Editing a minibinder against a probable deoxycytidylate deaminase

The target is a probable deoxycytidylate deaminase from Decapoda, possibly just one domain of the protein. The site in question is a patch of beta strands and neighbouring loops.

Target sequence: MRSKDPCSQVGACIVNMEKKIVGIGYNGMPRDCSDNDLPWNKQSEDCLQTKYMYVCHAEMNAILNKNCTDLCGCTIYVALFPCNGCAKLIIQAGIKQVIFYSDKHSHKPETIASKRLMDMAQVKYR

Starting binder, 64 residues: ESREDILSRLSPIMLAMVLHIIDEFEGQGPEPIIRGLRELARIADERDRRVLRELIRFIEREAQ

A model of the two together, with the target as the first chain:
């Protein structure tokens, strides 16, 4: 169950109102894209040689791999505060609470935008 | 070693599940958390299981 990401491993689990886990995910390359053919490095002068252009985030994988018909009212537990792209997915899925372990990128525009979106959509985070 | 140091050694999925247990039983004393962690240890791989047992021992010592 461990991600093949050598630079960082991120995980997420989604819990419904009955406290049952209904989705889990970790960072990984998209289905049918070879992990051996895509970059996993965080840094490069060429952005196409970084993992950020290709990797599916744990939140996306948890939402897409859910074991129920919808996620309205659910809580998502994440190791790292969601980026703005994942905030959009969380909001559109109907998830109403995010509980995070680390907010180490809180200064980055992606995290600031993520919080703005969640505030506007009344998604709580703590 | 602190609780945060122990938590940082879990796989990310296991960390997310542990966060759920700690959050769900906050304010109810350590026993429900310990019980939940023991259930996770039964399904975890060997590496995560060892870390979960360290976390349980840490919580038990803090409760004394």
């Amino acid at each position: 169950m461990r991600s093949k990401d050598p630079c960082s491993q991120v995980g997420a689990c989604i819990v419904n109102m009955e406290k049952k886990i209904v989705g889990i995910g970790y960072n990984g390359m998209p289905r049918d894209c070879s992990d051996n053919d895509l970059p996993w490095n965080k840094q490069s002068e060429d952005c196409l040689q970084t993992k950020y252009m290709y990797v599916c985030h744990a939140e996306m994988n948890a939402i897409l791999n859910k074991n129920c018909t919808d996620l309205c009212g659910c809580t998502i537990y994440v190791a790292l505060f969601p980026c703005n792209g994942c905030a959009k997915l969380i909001i559109q899925a109907g998830i109403k609470q995010v509980i995070f372990y680390s907010d180490k990128h809180s200064h980055k525009p992606e995290t600031i935008a993520s919080k703005r979106l969640m505030d506007m959509a009344q998604v709580k985070y703590r | 070693e602190s609780r945060e140091d122990i938590l940082s050694r879990l796989s990310p999925i296991m960390l997310a599940m542990v966060l759920h247990i700690i959050d769900e039983f906050e304010g109810q004393g350590p026993e429900p958390i310990i019980r939940g962690l023991r259930e996770l240890a039964r399904i975890a791989d060997e590496r995560d299981r060892r870390v979960l047992r360290e976390l349980i021992r840490f919580i038990e010592r803090e409760a004394q």

Every structure and outcome here comes from computation, and none has been measured in an assay. Each design makes one edit to the parent sequence, meaning the best one so far. The model cannot place the starting binder on the target with confidence, so its contacts are unknown.

1. S8L replaces a small polar residue in the binder's first helix with a larger, greasy one. The binder ends up with worse predicted binding. This design has no reliable placement either, so contacts cannot explain the loss.

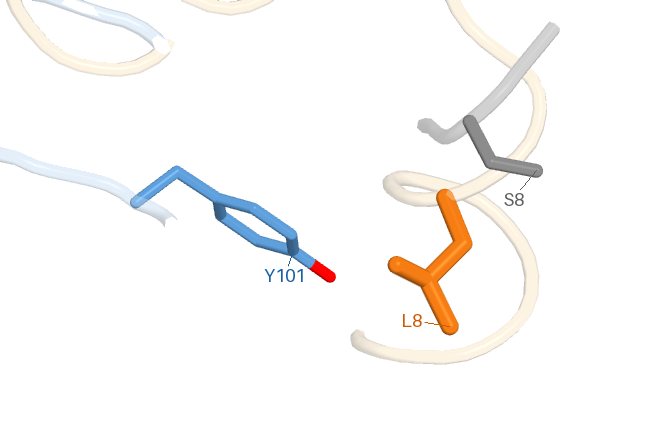
S8L beside target Y101, with the old side chain in gray, the new one in orange and the target in blue. Each close-up shows one of several predicted models, with close polar atoms joined by dashes; the text follows the consensus of the predictions, so the two can differ.

2. L19M trades a branched side chain in the binder's second helix for a flexible one of similar size. Adding it should make no real difference to binding. The docking stays uncertain, but the two hydrophobic residues may simply be interchangeable here.

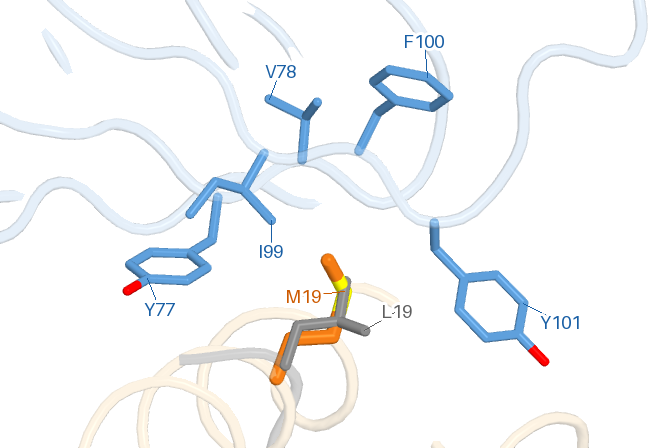
L19M with target Y77, I99, F100 and Y101.

3. A16K puts a long, positively charged side chain in place of a methyl group on the binder's second helix. It renders the binder less potent in the prediction. With no trustworthy pose, either size or charge could be responsible.

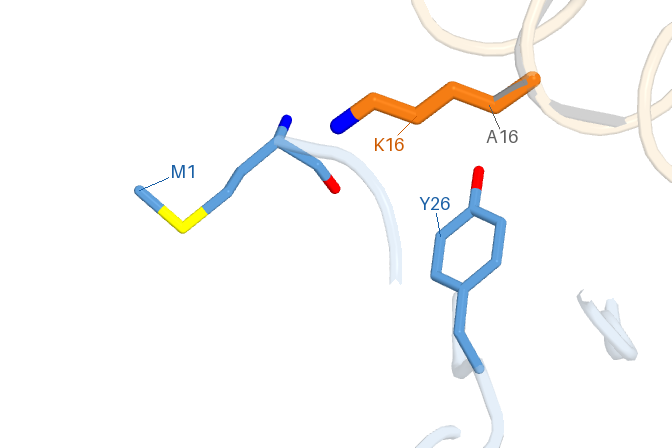
A16K with target M1 and Y26, the old binder superimposed on the new pose.

4. A16L enlarges the same alanine without adding charge. From what the model says, it likely diminishes binding. Contacts remain unresolved, but since leucine and lysine both lose ground, bulk is a more plausible cause than charge alone.

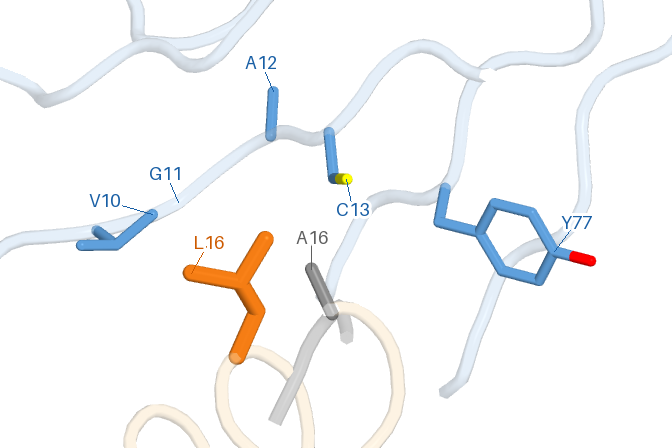
A16L with target V10, G11, A12, C13 and Y77.

5. D23P swaps an aspartate in the binder's second helix for proline. It leaves the modelled hold on the target looser. There is no dependable complex to inspect, though proline both removes a carboxylate and tends to disrupt helices, and either could matter.

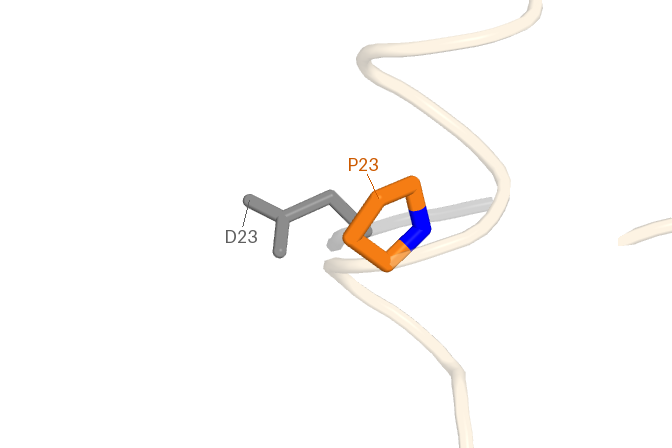
D23P, with the old binder overlaid on the new pose and no target residue near enough to draw.

6. H20Y exchanges a histidine on the binder's second helix for a larger aromatic residue. Predicted binding resembles that of the parent sequence. The pose is still unsettled, but the position appears to accept either ring.

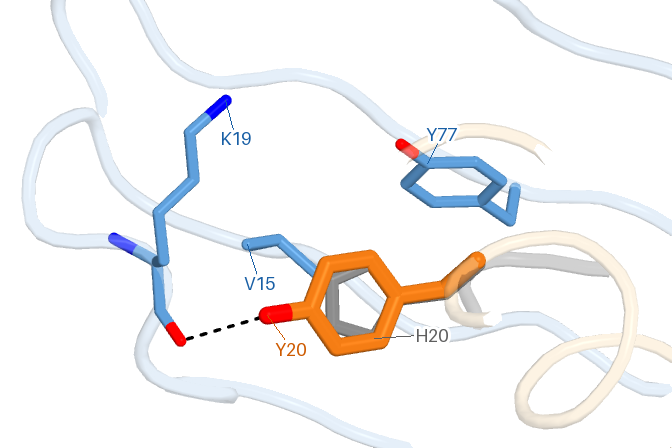
H20Y with target V15, K19 and Y77.

7. S8A removes the hydroxyl from the binder's S8. The design ends up binding about as well as before, according to the model. No contacts can be assigned, but the hydroxyl seems dispensable, which suggests that leucine's problem is its greasy bulk.

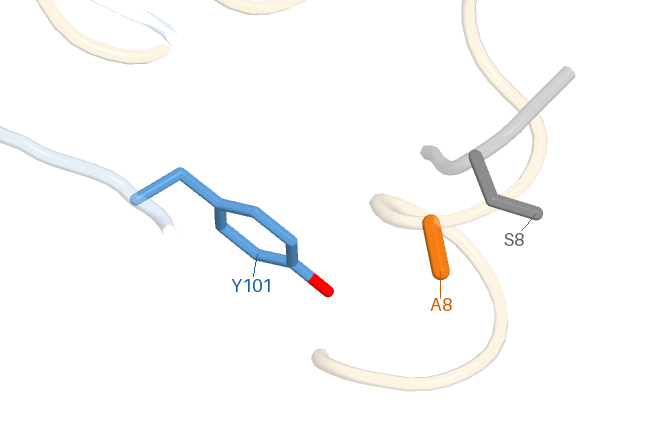
S8A beside target Y101.

8. A16Q replaces the binder's A16 with a longer, neutral, polar residue. This edit should make binding weaker. Again the placement is uncertain, but charged, hydrophobic and polar replacements all fall short, so the position probably has little spare room.

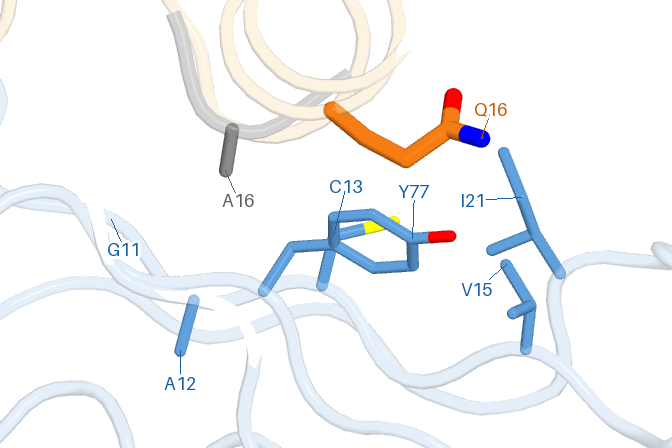
A16Q with target A12, C13, V15, I21 and Y77.

9. H20N turns the binder's H20 into a smaller amide. It is predicted to render the binder less potent. No firm pose shows why, though tyrosine's tolerance hints that a ring's packing surface matters more than polarity alone.

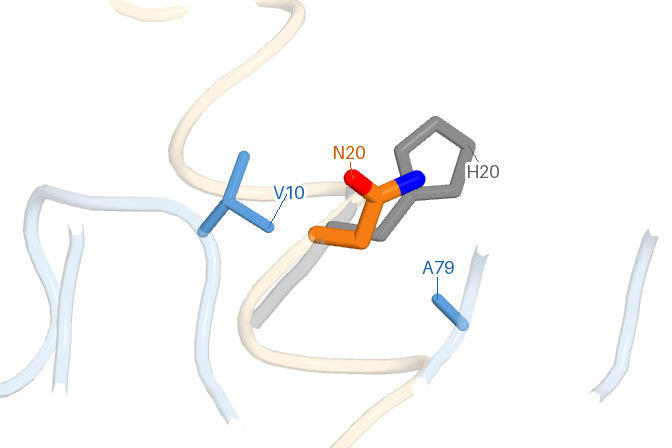
H20N with target V10 and A79, the old binder superimposed on the new pose.

10. D45Q removes a negative charge from a binder loop. Going by the model, it likely has no effect on binding. The docking is unresolved and this charge seems unimportant. The parent sequence is still the starting binder.

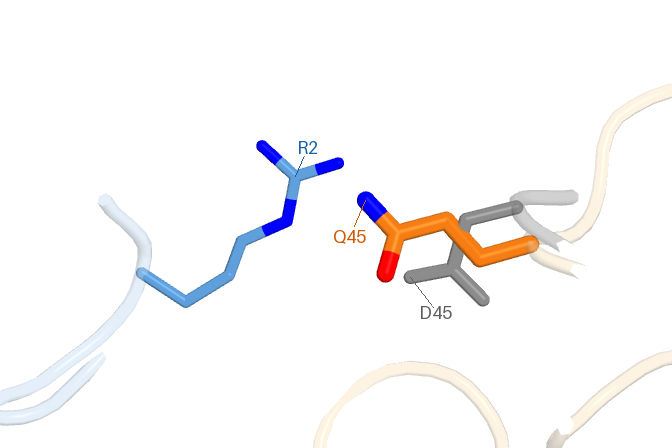
D45Q beside target R2.

11. I13T replaces an isoleucine on the binder's second helix, whose contacts are unknown, with threonine. It leaves the predicted hold tighter, and this design becomes the parent sequence. The binder now has a confident placement, with T13 resting against target M1 and I24 and hydrogen bonding to the backbone of target G25. Threonine keeps a branched shape for packing while adding a hydroxyl, which may anchor the helix to a specific spot on the strand.

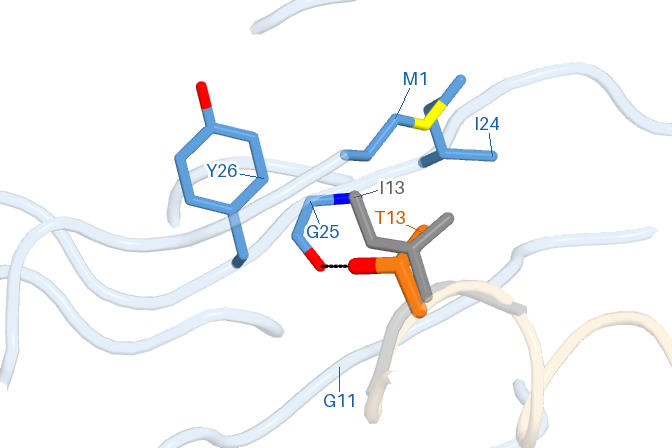
I13T with target M1, G11, I24, G25 and Y26.

12. L19W enlarges the binder's L19, which lies against target Y101. Computed binding surpasses that of the parent sequence, so the edit is carried forward. W19 still contacts Y101 and adds a hydrogen bond to the backbone of target F100. Elsewhere, binder E4 loses its backbone hydrogen bond to Y101, and binder A16 and H20 lose contact with target Y77 and K19, respectively. The indole's broad face and NH donor apparently outweigh those losses.

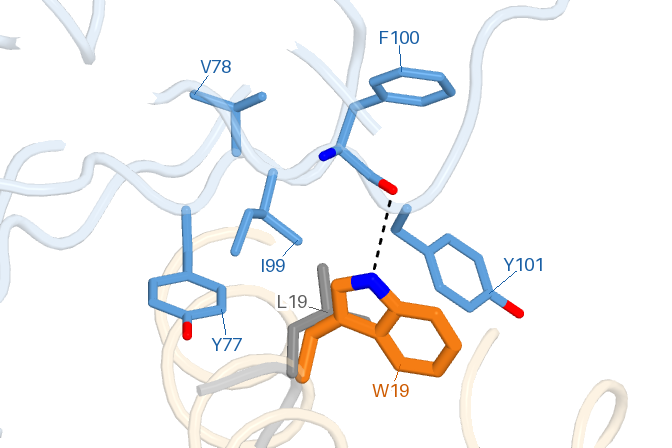
L19W with target Y77, I99, F100 and Y101.

13. S8G strips the side chain from the binder's S8, which has no consistent contact with the target. Predicted binding ends up about where it was, and the parent sequence stays. G8 finds no steady partner either, so there is probably little at the interface to gain or lose.

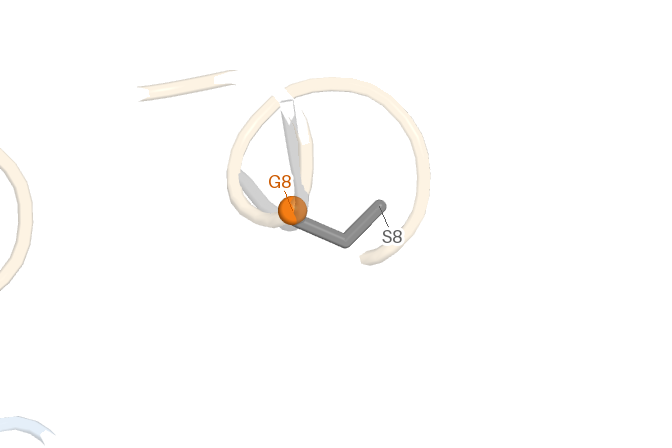
S8G, with no target residue near enough to draw.

14. W19K puts lysine in place of the binder tryptophan that contacts target Y101 and bonds to the F100 backbone. This edit should make binding far weaker, so W19 stays. The model can no longer place the binder reliably. Lysine can donate hydrogen bonds, but it lacks a broad hydrophobic surface and its charge is costly to bury, which likely suits this patch poorly.

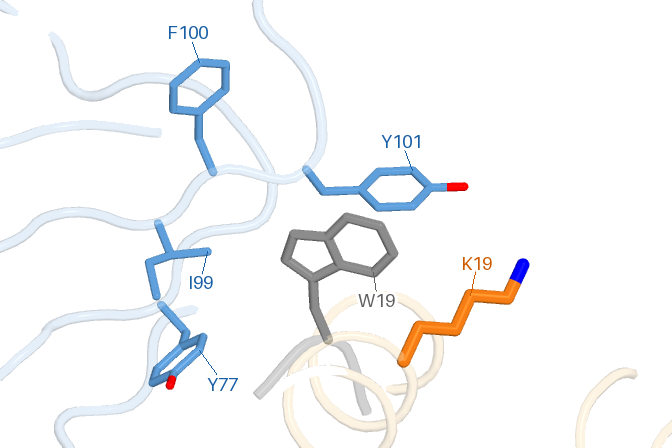
W19K with target Y77, I99, F100 and Y101.

15. P12G removes the proline ring early in the binder's second helix, where it sits against target Q9 and V10. The edit renders the binder far more potent in the prediction and joins the parent sequence. G12 only grazes target Q9, V10, G11 and A79, but its neighbours gain contacts: the backbones of binder L7 and L10 hydrogen bond to Q9, and binder L15 packs against it. Removing the ring probably gives this stretch the room or flexibility to settle against the target loop.

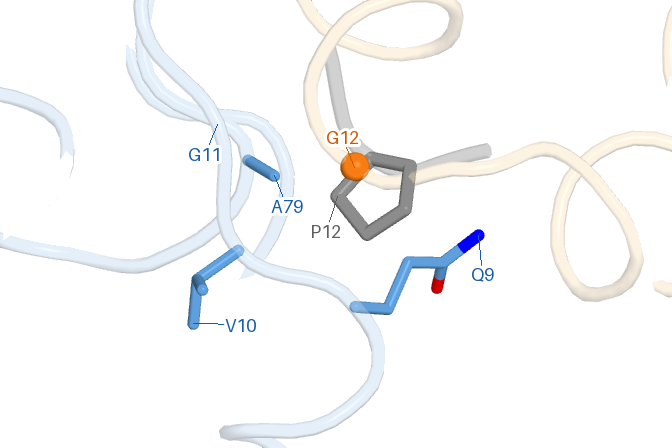
P12G with target Q9, V10, G11 and A79.

16. W19L restores the binder's original leucine where tryptophan touches target Y101 and bonds to the F100 backbone. From what the model says, this likely diminishes binding, and the parent sequence keeps W19. L19 still meets Y101, but the F100 bond is gone, as is the bond from binder T13 to target G25. Binder E4 regains its backbone bond to Y101, and binder A16 picks up target C13 and Y77, evidently without making up the difference. Tryptophan may help seat the whole helix.

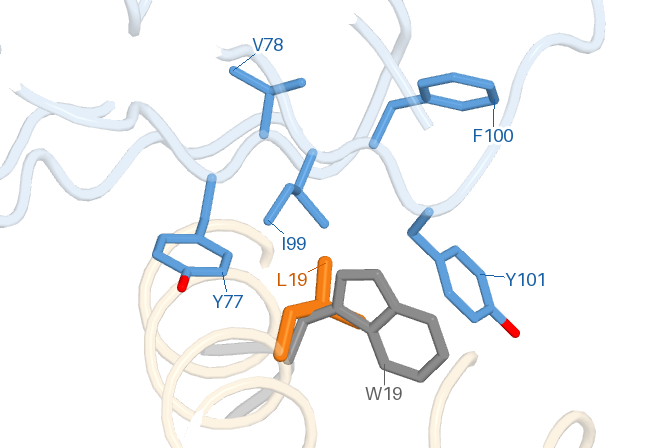
W19L with target Y77, I99, F100 and Y101.

17. S8G comes up again, now with the binder's S8 hydrogen bonding through its backbone to target Q9. It leaves the modelled hold about as it was and is not kept. G8 makes the same bond, presumably because that interaction needs no side chain.

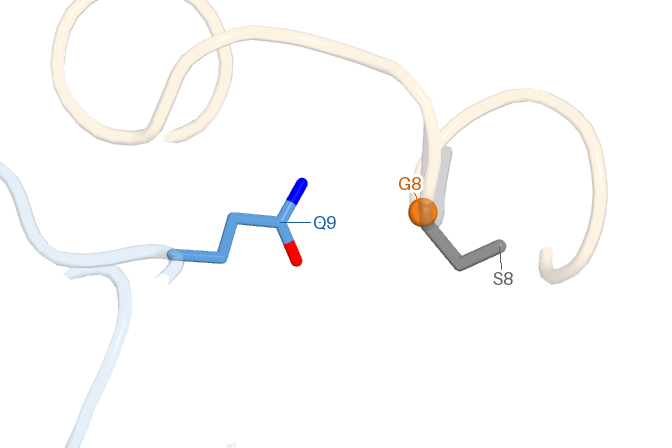
S8G beside target Q9.

The best overall is design 15, which carries P12G, I13T and L19W. It has a confidently modelled interface and is predicted to bind far better than the starting binder.

Final sequence: ESREDILSRLSGTMLAMVWHIIDEFEGQGPEPIIRGLRELARIADERDRRVLRELIRFIEREAQ

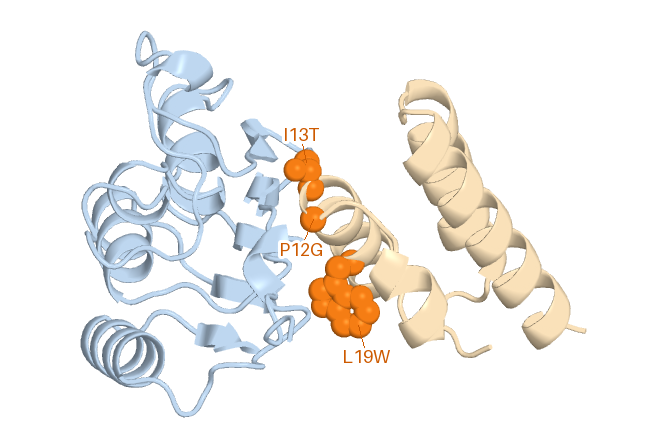
The final complex, with the target in pale blue, the binder in pale orange and the edits P12G, I13T and L19W as orange spheres.

So what does this target want? The predictions favor a helix that packs against the strands and hydrogen bonds to their backbone. On the binder, that means threonine at 13 to reach target G25, and tryptophan at 19 to reach target F100 while leaning on Y101. They also favor glycine over proline at 12, in an arrangement where the backbones of binder L7, S8 and L10 all engage target Q9.

Unchanged binder residues supply the rest of the modelled interface. L7 touches target Y101, L15 meets target Q9, A79 and Y101, M17 lies against target C13 and I21, and E24 against target K19, though no edit tests these positions. Binder A16 sits on target A12 and seems best kept small. Binder H20 contacts target V15, I21 and Y77 and appears to prefer a ring. Binder D23 packs against target Y77 and I99, hydrogen bonds to Y77 and forms a salt bridge with target R126, which argues for keeping its carboxylate. The preferences at 16, 20 and 23 are tentative, because those edits predate any reliable pose.

The predictions disfavor lysine at binder position 19 most strongly, and also a return to leucine there, larger residues at 16, asparagine at 20, proline at 23 and leucine at 8, where small side chains serve about equally well.